# Side-chain replacements in a nanobody against a DUF4258 protein

The target was a bacterial DUF4258 domain-containing protein.

Target sequence: MKVVYGAHALDTLAERAIERAWVERTLLSPESVEPDPIHPDRMRAFRALPERDGRVLRVVYVPIPGGARVVTMFLDRGRRRKA

Starting nanobody, numbered sequentially along the chain: QVQLVESGGGSVQAGGSLRLSCAASGNTLYNYVFGWFRQAPGKEREGVAALKGAINVTYYADSVKGRFTVSLDNAKNTVYLQMNSLKPEDTALYYCAARRPGDTVDVLNPSDYSYWGQGTQVTVSA

Predicted complex (target, then binder):
Amino acid sequence: MKVVYGAHALDTLAERAIERAWVERTLLSPESVEPDPIHPDRMRAFRALPERDGRVLRVVYVPIPGGARVVTMFLDRGRRRKA
Amino acid sequence: QVQLVESGGGSVQAGGSLRLSCAASGNTLYNYVFGWFRQAPGKEREGVAALKGAINVTYYADSVKGRFTVSLDNAKNTVYLQMNSLKPEDTALYYCAARRPGDTVDVLNPSDYSYWGQGTQVTVSA
């Protein structure tokens, strides 16, 4: 799988203490996916993180051949998957 | 829920090509993992190729790598299997299947798929 991170995405990983492994797991095995409502060429993938007490990671990405280009990511404050 | 209808099967000489289509109802291919499976007479159903609808990641059985290509077209709600360099051993009833994304070790395991098409026959003559 090919995952491309732009400079903003790399900065966001560091700022929010989000591991690349969590982003890549979310892209490979999302719990849900939807189009980005603002940018129609982008998608949102969602997956709860056991490492963060079940908080849901949102990954904003563009599909590319063989993978994804990551635009940004964050943990949803009010969204958590029940155990 | 997704309903799947296969088409594009037929008879071809060895070395030939066919493209199978899998029309999906329900309009959200990105929420599924799609698999192509096949079953020859007297054999168990086996995984051929798979594609994660959320991203452009594909998987192939070793027996078809380099000859078969799985793809999707979101505008047409259709998953394709391009089969090139066909061999008599490729003769089987081919199925399209779908599952929700999740943690799985083997995306080519038919037991993990919830939605199935009716099958389309592919016959390859020597």
């Amino acid at each position: 799988m090919k995952v491309v991170y732009g400079a903003h995405a790399l900065d966001t990983l560091a700022e929010r203490a989000i591991e690349r492994a969590w982003v890549e797991r979310t892209l490979l095995s999302p719990e849900s996916v939807e189009p980005d409502p603002i940018h129609p060429d982008r998608m949102r993938a969602f997956r709860a993180l056991p490492e963060r007490d079940g908080r849901v990671l949102r990954v904003v990405y563009v599909p590319i051949p063989g993978g994804a280009r990551v635009v940004t990511m964050f943990l949803d404050r009010g969204r958590r998957r029940k155990a | 829920q997704v309903q799947l209808v296969e088409s594009g099967g037929g008879s071809v000489q060895a070395g030939g090509s066919l493209r199978l289509s899998c029309a999906a109802s329900g309009n959200t291919l990105y929420n599924y993992v799609f698999g192509w499976f096949r079953q020859a007479p007297g054999k168990e159903r086996e995984g051929v190729a798979a594609l994660k609808g959320a991203i452009n990641v594909t998987y192939y059985a070793d027996s078809v790598k380099g000859r078969f290509t799985v793809s999707l077209d979101n505008a047409k709600n259709t998953v394709y299997l391009q089969m090139n360099s066909l061999k008599p051993e490729d003769t089987a009833l081919y199925y399209c299947a779908a599952r929700r994304p999740g943690d799985t070790v083997d995306v080519l395991n038919p037991s993990d798929y919830s939605y199935w098409g009716q099958g389309t026959q592919v016959t390859v003559s020597a």

All structures and binding outcomes described here were computed predictions, and none was measured experimentally.

## 1. Variant I55Y/R100Y

I55Y/R100Y was predicted to destabilize the complex greatly relative to the starting design. In the binder's CDR2, Ile55 had rested against target Met1, Leu27, Leu28 and Tyr61, while Arg100 in CDR3 had no persistent contact. The variant could not be placed reliably. Tyrosine may have been too bulky for that hydrophobic patch, although neither replacement was tested alone.

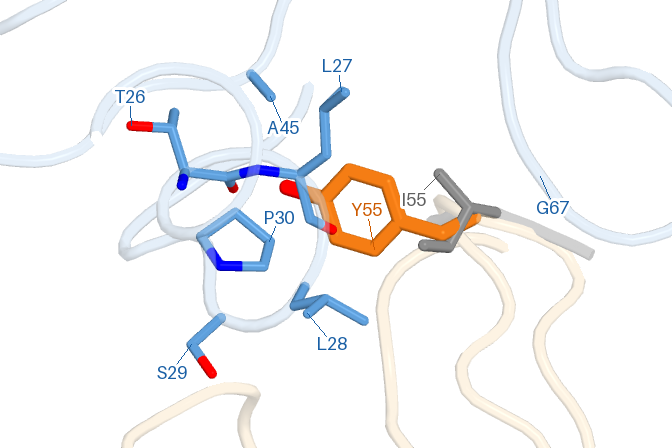
I55Y overlaid on the earlier pose near target Leu27 and Leu28, with the old side chain gray, the new one orange and target residues blue. Each close-up shows one of several predicted models, with close polar atoms joined by dashes; a bond that most other predictions lack is treated as absent in the text.

## 2. Variant V57L/V105T

V57L/V105T was predicted to stabilize the complex and became the current lead. In CDR2, Leu57 kept valine's contact with target Met1 and also reached Gly66, although binder Lys52 stopped packing against target Leu28. CDR3 position 105 had no regular partner before or after. Leucine's longer reach was therefore a plausible cause, though not an isolated one.

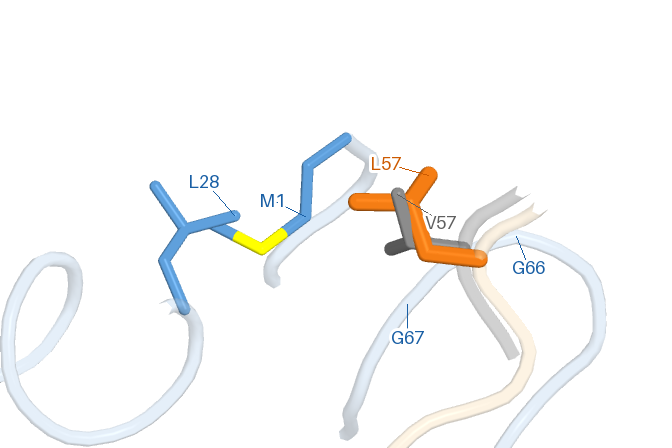
V57L beside target Met1, Leu28 and Gly66.

## 3. Variant N56R

N56R left predicted stability essentially unchanged and was not kept. In CDR2, Asn56 had only grazed target Pro63 and Gly66, and arginine merely brushed Pro63. The added charge apparently found no partner.

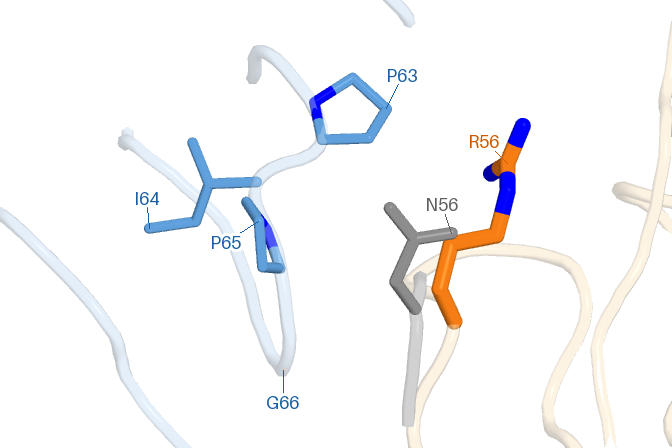
N56R near target Pro63 and Gly66.

## 4. Variant Y30L/N56M

Together, Y30L/N56M destabilized the modelled complex. In CDR1, Tyr30 had lain against target Val33, Pro35 and Met43, whereas binder Asn56 was peripheral. No dependable pose emerged to show the new contacts, but losing the broad aromatic ring seemed the likelier cost.

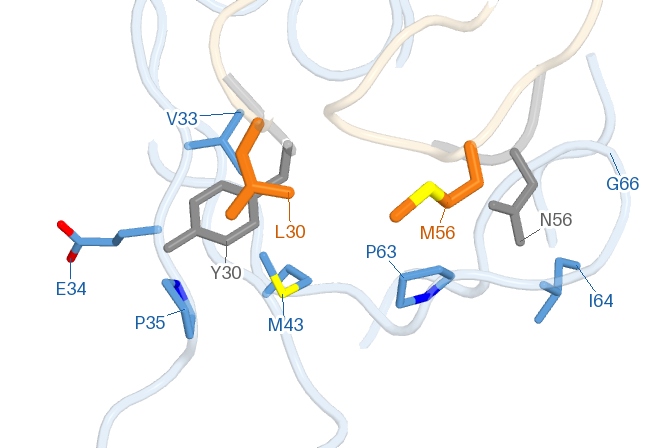
Y30L/N56M with target Val33, Pro35, Met43 and Pro63.

## 5. Variant Y30S/N56V/P101V

The prediction for Y30S/N56V/P101V was a less stable complex. Binder Ser30 retained target Val33 but lost Pro35 and Met43, and Val56 made no lasting contact. In CDR3, Val101 kept target Pro30 but lost Ser29. The backbone hydrogen bond of binder Gly102 moved from target Ser29 to Pro30, and binder Ala54 gained contact with target Val33. These adjustments apparently did not offset the lost packing.

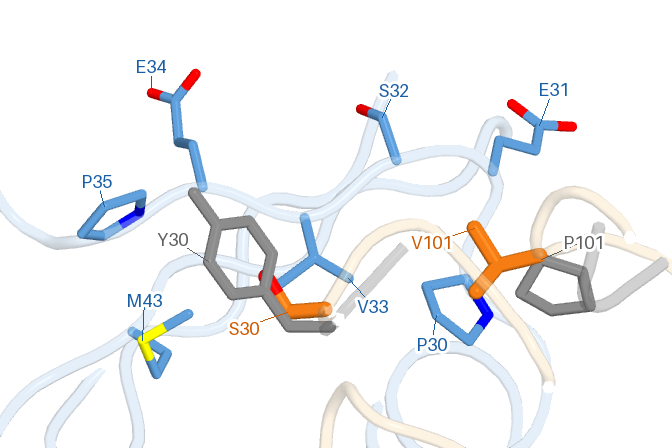
Y30S and P101V with target Pro30, Val33, Pro35 and Met43.

## 6. Variant A54P/N56G/L57V

A54P/N56G/L57V, all in CDR2, was predicted to destabilize the complex severely, and no reliable arrangement was found. The backbone of binder Ala54 had hydrogen-bonded to target Tyr61, and Leu57 had covered target Met1 and Gly66. Proline restricts the backbone and removes its amide hydrogen, while glycine adds flexibility, so the loop may have lost its shape.

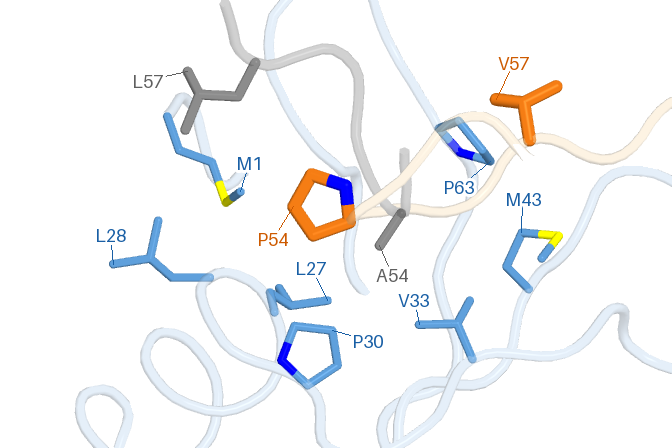
A54P and L57V with target Met1, Leu28 and Val33.

## 7. Variant L57M/D103S

With L57M/D103S, the computed complex was destabilized. Binder Met57 held target Met1 but lost Gly66. In CDR3, Asp103 had formed a salt bridge with target Arg47, whereas the neutral serine only skimmed target Ser29. Either loss could have contributed.

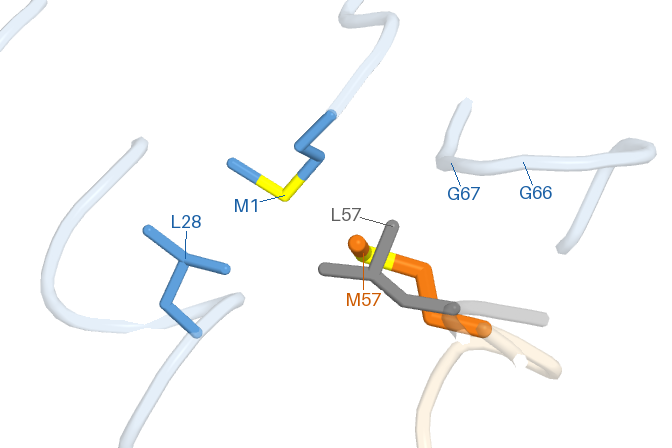
L57M beside target Met1 and Gly66.

## 8. Variant Y30K/N31M/K52S

Y30K/N31M/K52S produced a large predicted destabilization and no trustworthy pose. Besides removing the ring of binder Tyr30, it replaced two side chains that had hydrogen-bonded to the target backbone: CDR1 Asn31 at Val33 and CDR2 Lys52 at Leu28. Methionine lacks asparagine's amide and serine is much shorter than lysine, so several anchors probably failed together.

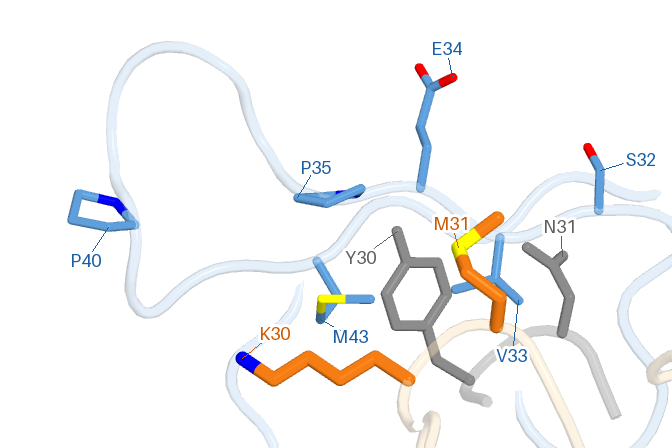
Y30K and N31M near target Val33, Pro35 and Met43.

## 9. Variant N56M/L57I/G102S

N56M/L57I/G102S made no appreciable difference to predicted stability, and the current lead stood. Binder Ile57 preserved the contacts with target Met1 and Gly66, and Met56 touched Gly66 only lightly. In CDR3, Ser102 kept the backbone hydrogen bond to target Ser29. The tolerance of Met56 here suggested that Y30L had been the costly replacement in variant 4.

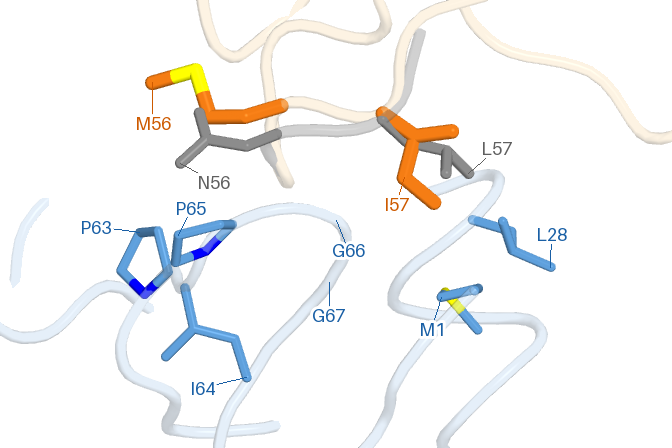
L57I and N56M with target Met1, Pro63 and Gly66.

## 10. Variant Y30M/N31I/I55N

Y30M/N31I/I55N was predicted to destabilize the complex sharply, leaving the pose uncertain. The binder lost both the aromatic ring and the hydrogen-bonding amide that had met target Val33. A polar residue also replaced Ile55, which had packed against target Met1 and Tyr61. Each change was plausibly harmful, but their effects could not be separated.

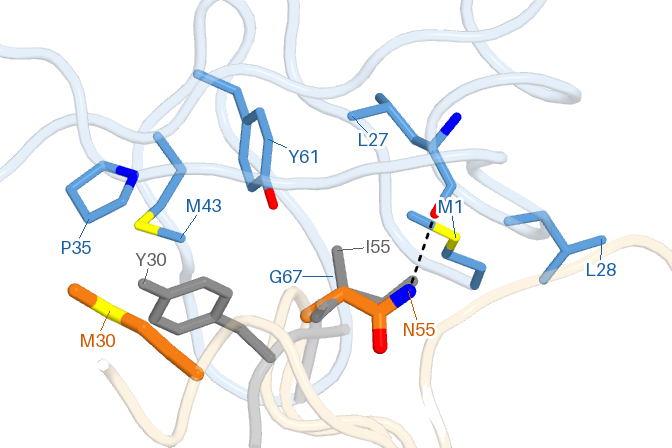
I55N and Y30M with target Met1, Pro35, Met43 and Tyr61.

## 11. Variant K52R

The single replacement K52R stabilized the modelled complex and was carried forward in the current lead. Like lysine, binder Arg52 hydrogen-bonded to the backbone of target Leu28, but it also restored the packing on that residue lost in variant 2. Its longer side chain and flat guanidinium group probably allowed it to do both.

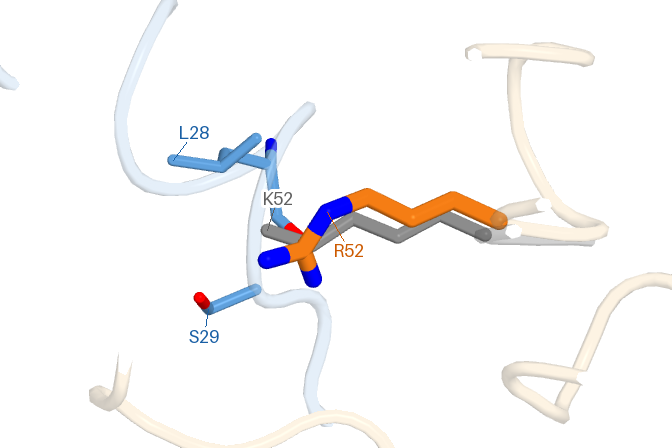
K52R beside target Leu28 and Ser29.

## 12. Variant P101A/T104S

P101A/T104S, both in CDR3, was predicted to destabilize the complex. Binder Ala101 still met target Ser29 and Pro30, as proline had, and position 104 had no consistent contact in either form. The contacts did not explain the outcome.

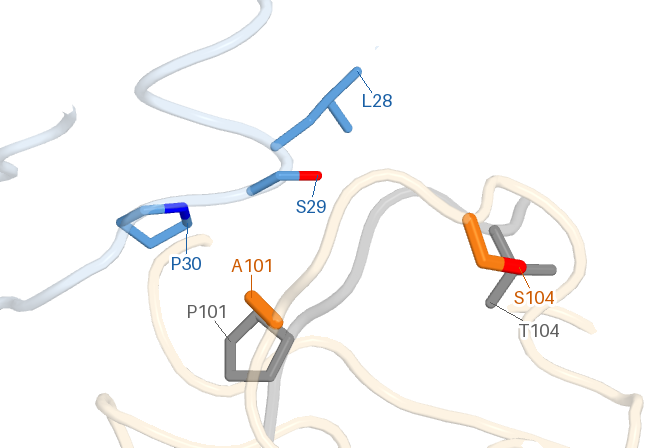
P101A/T104S near target Ser29 and Pro30.

## 13. Variant P101A/T104S/D112S

Predicted stability fell below that of the current lead with P101A/T104S/D112S. Here binder Ala101 kept target Pro30 but lost Ser29, while CDR3 positions 104 and 112 remained without stable partners. Adding D112S did not rescue the preceding pair.

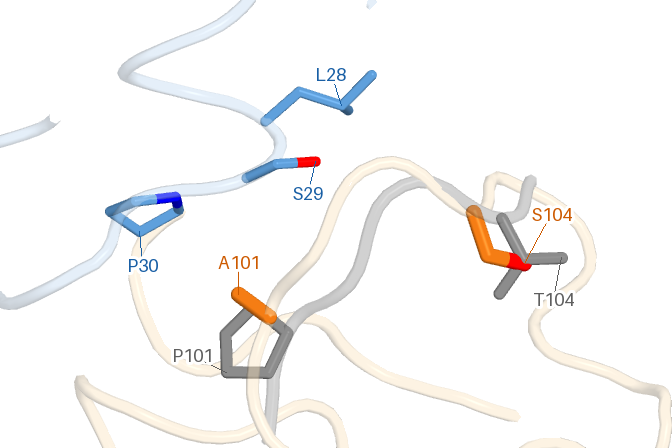
P101A and T104S with target Leu28, Ser29 and Pro30.

## 14. Variant P101A

P101A alone was predicted to destabilize the complex, which could account for the previous two outcomes. Binder Ala101 again touched only target Pro30. Because variant 12 had kept the Ser29 contact and still fared worse, proline's value may have lain in stiffening CDR3 as well as in packing.

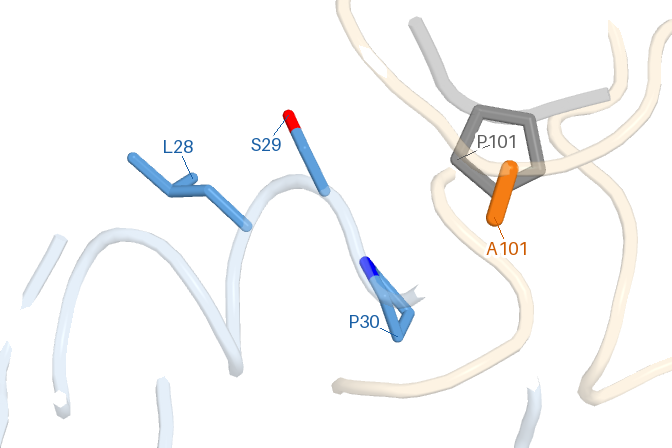
P101A beside target Ser29 and Pro30.

## 15. Variant N56L/T104S/D112S

N56L/T104S/D112S was predicted to stabilize the complex, and all three replacements entered the current lead. Binder Asn56 had by then no persistent contact, whereas Leu56 packed against target Pro63, and neighbouring Ile55 gained target Gly67. Neither serine engaged the target steadily. A nonpolar fit between leucine and the proline ring was the likeliest explanation, although N56L was not tested alone.

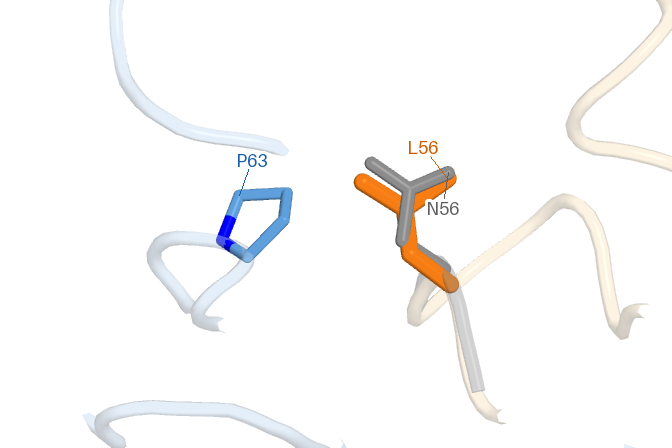
N56L beside target Pro63.

## 16. Variant L57W/G102D/T105S

L57W/G102D/T105S strongly destabilized the predicted complex. Binder Trp57 added target Leu28 to its contacts with Met1 and Gly66, and position 105 stayed unengaged. However, binder Asp102 lost the backbone hydrogen bond to target Ser29, only grazing it and Leu28, and the salt bridge from binder Asp103 to target Arg47 disappeared. A second adjacent acid may have disturbed CDR3, although tryptophan's bulk could also have contributed.

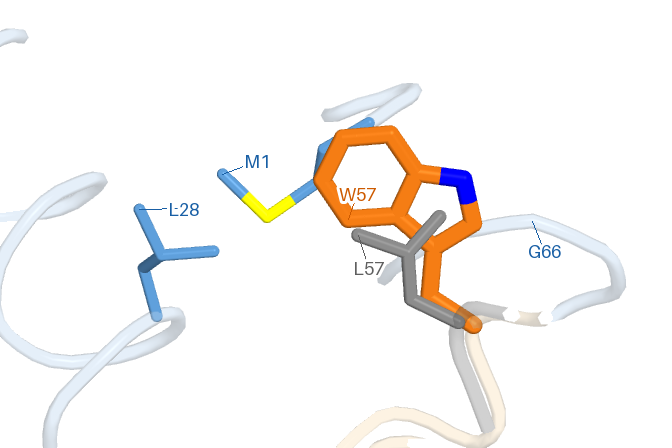
L57W with target Met1, Leu28 and Gly66.

## Final design and target preferences

Variant 15 was the best design, carrying K52R/N56L/V57L/T104S/V105T/D112S. Its complex was predicted to be far more stable than the starting one, with moderate confidence in the modelled interface.

Final sequence: QVQLVESGGGSVQAGGSLRLSCAASGNTLYNYVFGWFRQAPGKEREGVAALRGAILLTYYADSVKGRFTVSLDNAKNTVYLQMNSLKPEDTALYYCAARRPGDSTDVLNPSSYSYWGQGTQVTVSA

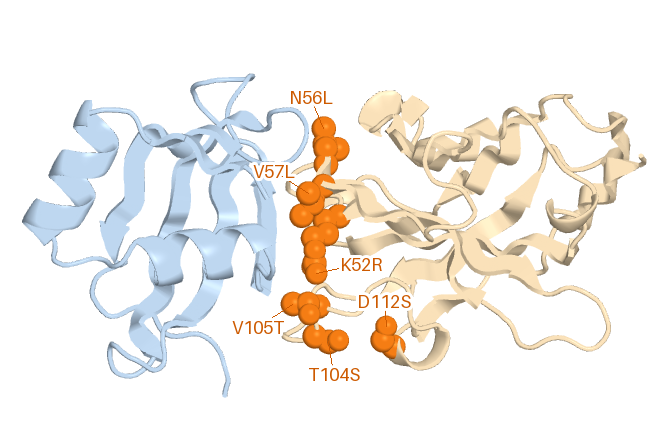
The final complex, with the target pale blue, the binder pale orange and side chains that differ from the start as orange spheres.

The predictions favored nonpolar packing supported by a few polar anchors across all three binder loops. In CDR1, they favored aromatic Tyr30 over target Val33, Glu34, Pro35 and Met43, with Asn31 bonding to the Val33 backbone. In CDR2, they favored Arg52 at target Leu28 and a small Ala54 with its backbone bonded to target Tyr61. Aliphatic residues at binder positions 55 to 57 covered target Met1, Tyr61, Pro63, Gly66 and Gly67. In CDR3, the preference was for rigid Pro101 against target Ser29 and Pro30, glycine or serine at 102, and acidic Asp103 opposite target Arg47.

The clearest replacement to avoid was P101A. Evidence from combined replacements also argued against a nonaromatic residue at binder position 30, tyrosine or asparagine at 55, proline at 54, aspartate at 102, and loss of the polar anchors. Extra packing at 57 did not rescue a variant that had lost its CDR3 hydrogen bond and salt bridge.